Target, the gammaproteobacterial ribosomal RNA small subunit methyltransferase D: MAGVLTLIADQQRRYPTTSEYGGEKLVGNLHARRQKTQTQTLRIIGGRYRGRKLNFAAVDGLRPTGDRIRETLFNWLAPELPGARCLDLFAGSGALGLEALSRGAGEVLMCERDKQAAACIADSLKVLGDSQGQLRPGDSLSFLQQSPEPFDIVFLDPPFSADLWQAVIDALGPWLAADALVYIESQTDTAYCVPASWQLHRDKRAGKVRYCLYRVASAERIL

Starting minibinder, 63 residues: SILDGLEDLTKAERKAYFENYFIGKYADYMEKKGVKPLTPEEEKAYSEDFAEVLEKQWQELQQ

This is the structural model for those sequences.
Amino acid sequence: MAGVLTLIADQQRRYPTTSEYGGEKLVGNLHARRQKTQTQTLRIIGGRYRGRKLNFAAVDGLRPTGDRIRETLFNWLAPELPGARCLDLFAGSGALGLEALSRGAGEVLMCERDKQAAACIADSLKVLGDSQGQLRPGDSLSFLQQSPEPFDIVFLDPPFSADLWQAVIDALGPWLAADALVYIESQTDTAYCVPASWQLHRDKRAGKVRYCLYRVASAERIL
Amino acid sequence: SILDGLEDLTKAERKAYFENYFIGKYADYMEKKGVKPLTPEEEKAYSEDFAEVLEKQWQELQQ
Repeated sequence: MAGVLTLIADQQRRYPTTSEYGGEKLVGNLHARRQKTQTQTLRIIGGRYRGRKLNFAAVDGLRPTGDRIRETLFNWLAPELPGARCLDLFAGSGALGLEALSRGAGEVLMCERDKQAAACIADSLKVLGDSQGQLRPGDSLSFLQQSPEPFDIVFLDPPFSADLWQAVIDALGPWLAADALVYIESQTDTAYCVPASWQLHRDKRAGKVRYCLYRVASAERIL
Repeated sequence: SILDGLEDLTKAERKAYFENYFIGKYADYMEKKGVKPLTPEEEKAYSEDFAEVLEKQWQELQQ
């Protein structure tokens, strides 16, 4: 029965991006000097793609979550990850979303505003031959204003130079499935407040980075 | 937790337990949320990797 649903994901999870380049002006095609994208290498730590090396854009503010933090995070997530629908709101290099795909997530939506970073994520999905990851180019807060759908695991890893934590946390509620897990990566001195229904499940530090996992309490009927 | 109560199992029995956990969890998502079905080859690869990860975690808890 489960194997009968075979064709939906690849065609229906794609996000069209061509209209963003639909170009009212020729400026981008004739006068834009594309900066050569310098790339760095991201290694997949575990799962089906273990050991694969992928390129990411070496742009200011794009730093992949370190290998040790990623390994710890995915050890925490392991019981919930198989088949889960994941949202990577600030995908950057794709380190978190691609690792989730490698470890058996059912699908992963990766949001990335920077065009060079987004192009590298798209290339990574192509190199892997992965059909369960999707790139959604554009601003994450704008995405969160669209019609919501529930996600089981959400990665909230904004660039440390941008103060986006509270705005995203405030918008995230409609996008959370029952018992969803929310991963938040920040500097140790970053201030944010989470809703009372989010239970702090894991909380660790690595140098000046704090990374933690919240479990969203199930909403029962109000009685 | 998935790691609780496994002390009387052999390593082979824990491996099967973890692999079946992956398969069951994924199947639940396919049924209830419509995520893409796995091929038999994908299922084997994912479930075996999952079991290796969980076995390492279980061993670390045993010291």

The site centered on target residues A78 to A84 and S102 to G106, with G47, R48, Q132 and D152 around them. The binder covered it with two helices and their connecting loop. All structures and outcomes here were computed rather than measured, with binding changes reflecting how a structure prediction model rated each interface. Each candidate was built from and compared with the baseline, the best design up to that point. Mutations always refer to the binder.

The K36R/D49F candidate was predicted to bind far less tightly than the starting design. Binder K36, in the connecting loop, had hydrogen-bonded to target S131 and rested against Q132. Binder D49, in helix 2, had hydrogen-bonded to the backbone of target G47. The candidate could not be placed reliably, so neither mutation could be singled out.

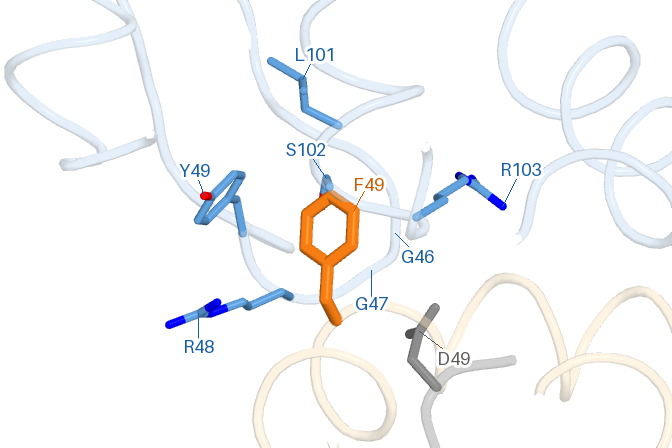
D49F overlaid on the earlier pose near target G47, R48 and R103, with the old side chain gray, the new one orange and target residues blue. The close-ups each come from a single predicted structure, whose polar contacts are dashed; the text follows the consensus of the predictions, so the two can differ.

With Y21S/L38A, expected affinity fell sharply. Binder Y21, in helix 1, had lain against target P79 and hydrogen-bonded to its backbone, while binder loop residue L38 only grazed target Q132. No dependable complex emerged, but shrinking the ring to serine plausibly left the proline uncovered.

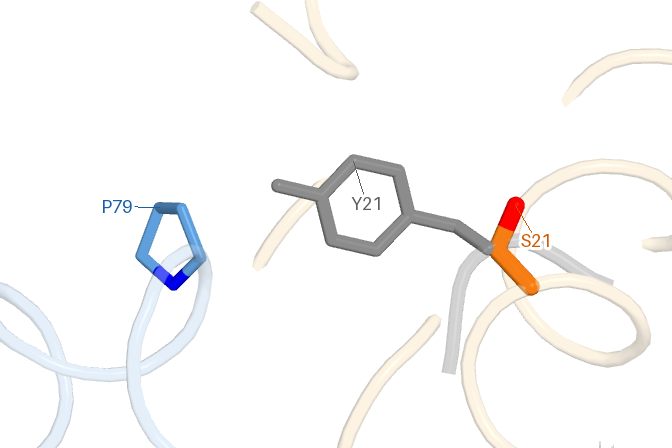
Y21S beside target P79.

Put simply, P37I/L38M made the binder stick far less tightly in the model. The old contacts did not explain this, since neither loop residue did much at the interface, and the new pose was uncertain. Proline restricts the backbone, so its removal may have changed the loop's shape.

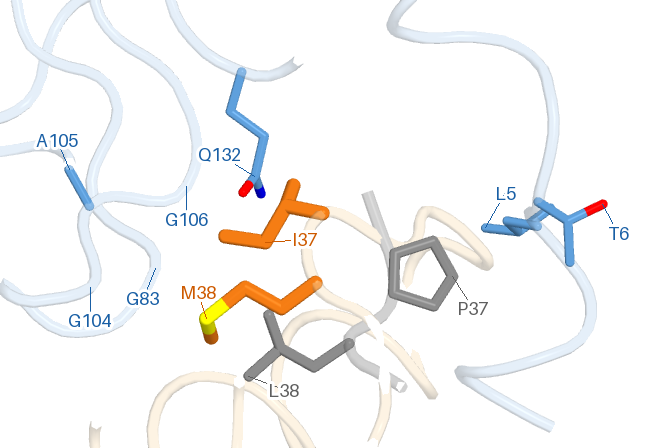
P37I/L38M superimposed on the earlier pose, with target G106 and Q132.

The I2M/K25S candidate was computed to bind much more weakly than the baseline. Binder I2, near the N-terminus, had touched target P79. Binder K25, in helix 1, had lain along target E80 and P82 and formed a salt bridge with the glutamate. Serine has neither lysine's reach nor its charge, a possible cause, though there was no trustworthy structure to check.

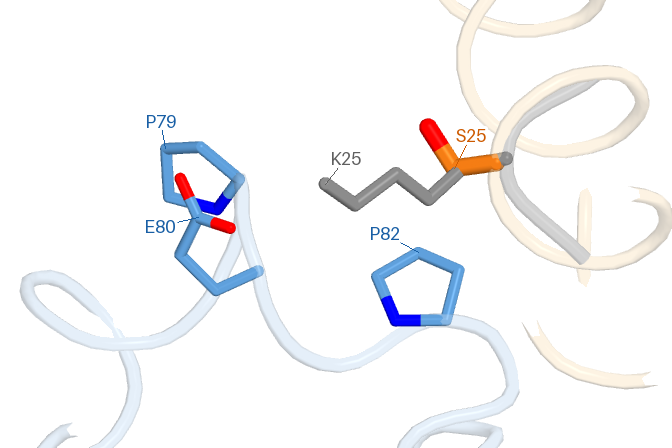
K25S laid onto the earlier pose beside target P79, E80 and P82.

With Y26L/K36L, predicted affinity dropped steeply. Binder Y26, in helix 1, had covered target P82, G83 and G106 and hydrogen-bonded to Q132. Leucine side chains cannot supply that bond or the one from binder K36 to target S131, which may be why the model found no convincing placement.

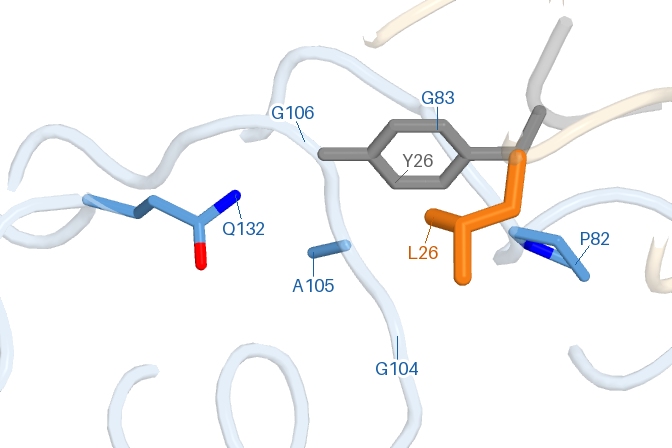
Y26L among target P82, G83, G106 and Q132.

Y29R/Y46F made the binder stick more tightly in the prediction, and both mutations entered the baseline. In helix 1, binder Y29 had rested on target G83, A84 and D152, hydrogen-bonding to the aspartate. Arginine kept that packing, formed salt bridges with target E80 and D152, and hydrogen-bonded to the backbones of E80 and P82. Its positive charge seemed well suited to this acidic patch. In helix 2, binder F46 stayed against target R48, R103 and G104, but lost the tyrosine's contact with target S102 and its bond to the L101 backbone. The gain could not be divided between the mutations.

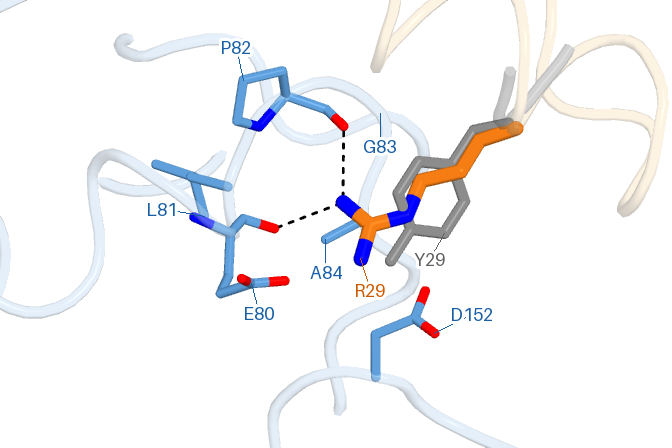
Y29R with target E80, P82, G83, A84 and D152.

The Y26M/F50V candidate was predicted to bind far less tightly than this new baseline. Binder M26 still touched target P82 and G83 but lost G106 and the bond to Q132. In helix 2, binder F50 had covered target A78, P79 and P82, whereas valine scarcely reached A78. Binder V53 and L54 picked up target A78 and P79, respectively, but binder F22, K25 and E42 each lost packing. The smaller side chains apparently could not replace the broad aromatic rings.

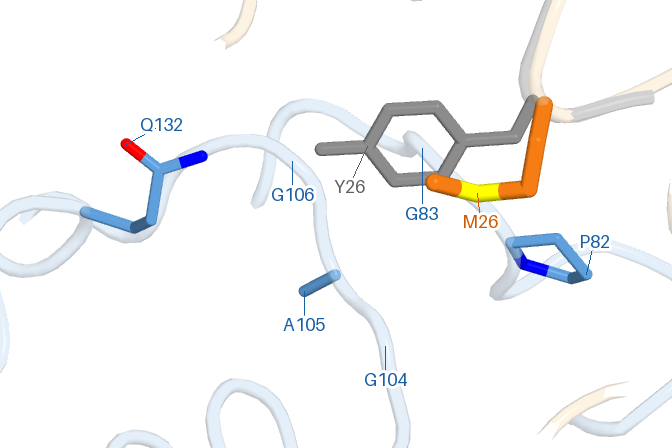
Y26M near target P82, G83, G106 and Q132.

With Y26R/K33P, modelled affinity decreased. Binder R26 stayed on target P82 and G83, trading the G106 contact and Q132 bond for a hydrogen bond to the G104 backbone. Late in helix 1, K33P replaced a salt bridge to target D152 with a backbone hydrogen bond to target R85. Binder K32 took over the bridge, while binder Q57 lost its packing against target N75. Either the missing ring or proline's poor fit in a helix could have been responsible.

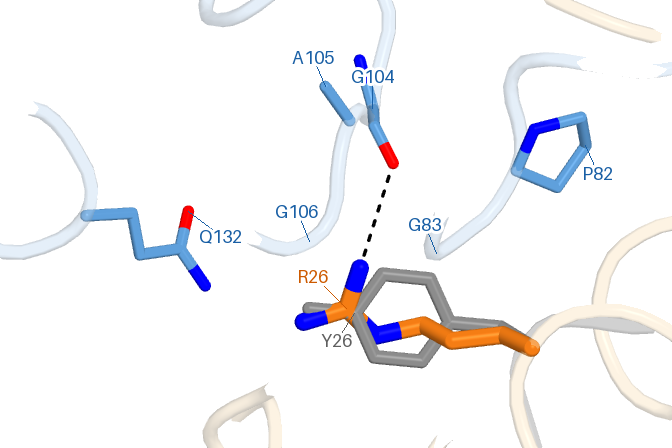
Y26R alongside target P82, G83, G104 and Q132.

In short, K25W/Q57I greatly loosened the predicted grip, and no reliable pose remained. Tryptophan could not reproduce binder K25's salt bridge to target E80. In helix 2, isoleucine lacked the amide of binder Q57, which had hydrogen-bonded to the backbone of target N75. Either loss may have mattered.

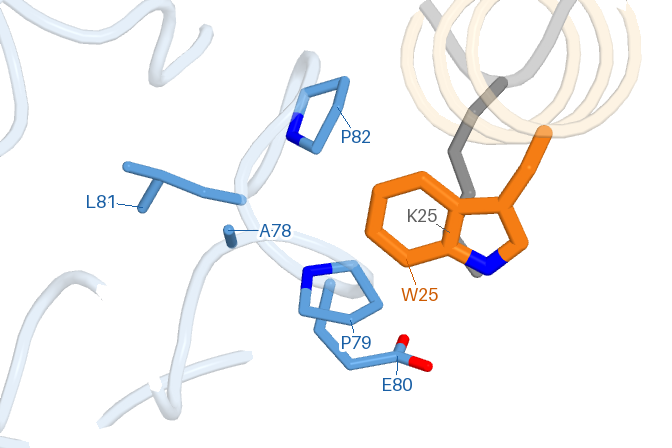
K25W overlaid on the earlier pose near target P79, E80 and P82.

The L9W/Y21W candidate was expected to bind about as tightly as the baseline and was not kept. Binder loop position 9 made no lasting target contact before or after. Binder W21 preserved both the packing and the backbone bond at target P79, suggesting that another large ring could serve there. Binder E42 lost its packing against target R48 without an evident net cost.

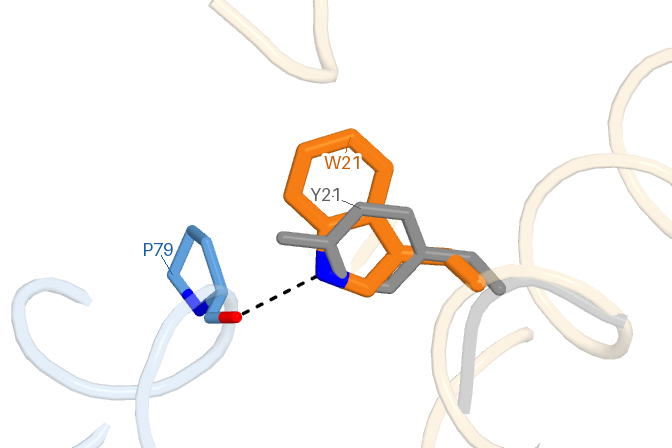
Y21W beside target P79.

With D49F/L54M, predicted affinity increased, and both helix 2 mutations joined the baseline. Binder D49 had by then touched only target G47, whereas phenylalanine spread across target G46, G47, R50 and R103. Glycine backbones and arginine side chains offer flat surfaces that can suit a ring. Binder L54 had brushed target A78, and methionine made similarly faint contact with A78 and P79.

The contacts pointed toward D49F, though it was never tested alone. Its earlier poor showing with K36R might have come from that partner or from the different background.

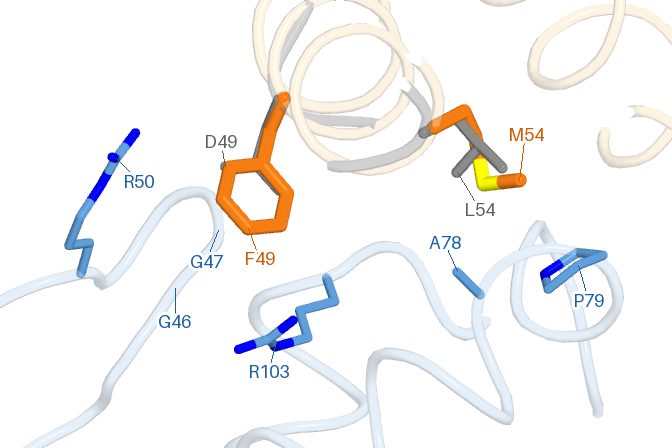
D49F/L54M with target G46, G47, R50, A78, P79 and R103.

Put simply, V35L/E42Y left the binder far less sticky in the model. Binder V35, in the loop, had sat against target G106, and binder E42, in helix 2, had formed a salt bridge with target R48. Crowding by leucine or loss of the charge pair could explain the drop, but the new complex was too uncertain to tell.

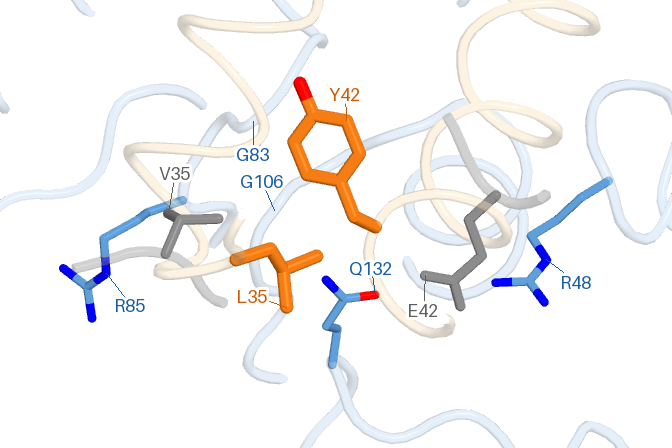
V35L/E42Y superimposed on the earlier pose, with target R48 and G106.

The E42K/F50Y candidate was predicted to bind less tightly than the baseline. Binder K42 still touched target R48, but brought like charges together where a salt bridge had been. Binder Y50 gained a hydrogen bond to the backbone of target A78 and stayed against A78 and P82, while losing P79. Repulsion was a plausible cause, although the tyrosine may have contributed.

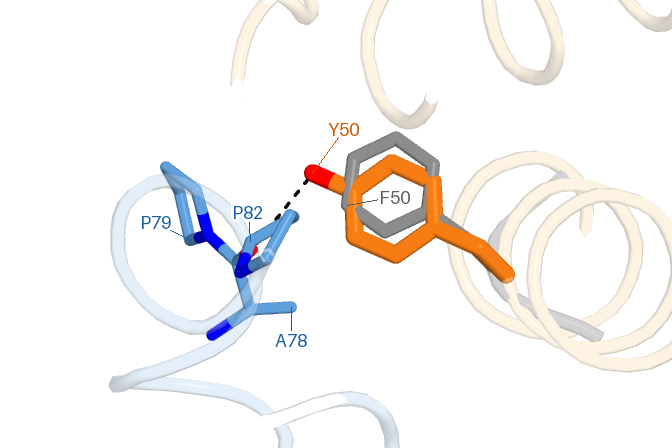
F50Y next to target A78, P79 and P82.

With F22L/E42P, computed affinity fell a long way. In helix 1, binder F22 had spanned target P82 and G104, but leucine reached only P82. Binder P42 had no persistent target contact and may have distorted helix 2. Binder M54 settled onto target P79, yet binder Y26 and V35 both left target G106, and Y26 lost its bond to target Q132, suggesting a wider shift.

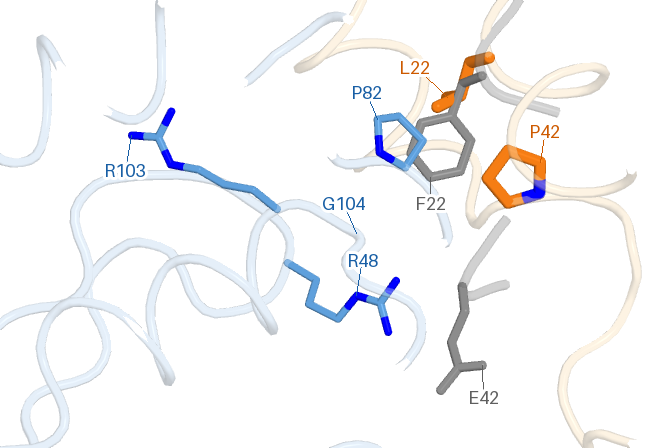
F22L/E42P near target R48, P82, R103 and G104.

S1N/R29N left the binder sticking about as before in the prediction, so the baseline stood. Binder position 1 made no steady contact in either form. Binder N29 gave up the salt bridges to target E80 and D152, but touched target G83 and hydrogen-bonded to the P82 and G83 backbones. Elsewhere, binder E52 gained a salt bridge with target R50. The charge at binder position 29 therefore looked dispensable, perhaps because these contacts compensated.

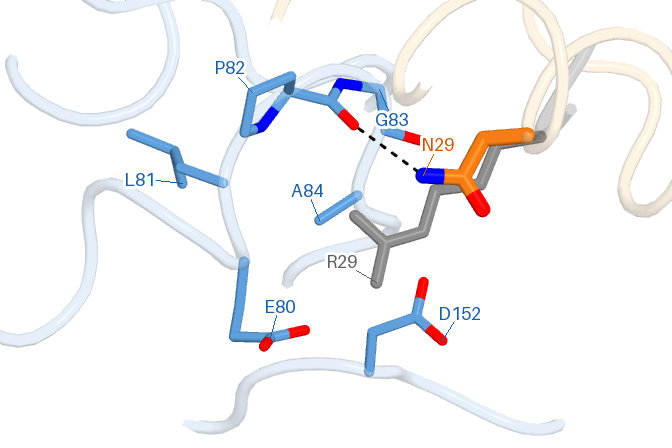
R29N among target E80, P82, G83 and D152.

The best design overall carried Y29R/Y46F/D49F/L54M. It had a confidently modelled interface and was predicted to bind far more tightly than the start.

Final sequence: SILDGLEDLTKAERKAYFENYFIGKYADRMEKKGVKPLTPEEEKAFSEFFAEVMEKQWQELQQ

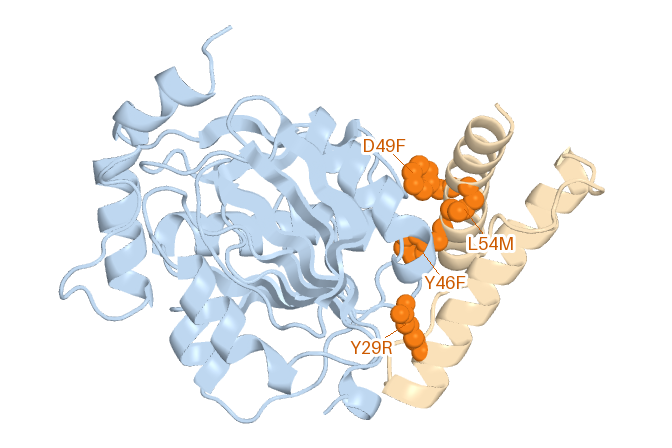
The whole final complex, with the target pale blue, the binder pale orange and the Y29R/Y46F/D49F/L54M side chains as orange spheres.

For this target, the predictions favored an aromatic core, with binder F22, Y26, F46 and F50 covering the surface around target P82 and G104. They also favored tyrosine or tryptophan at binder position 21 over target P79, and binder F49, introduced alongside M54, over target G46 and G47. Binder position 29 did comparably well with arginine or asparagine, both able to donate hydrogen bonds to the target backbone. At the edges, the preferred designs kept binder K25 opposite target E80, binder E42 opposite target R48, and the binder's V35 to L38 loop intact. Because the mutations came in pairs, these assignments remained inferences, but the predictions argued against replacing the core rings with nonaromatic side chains, breaking those edge charge pairs, altering the connecting loop or putting proline into the helices.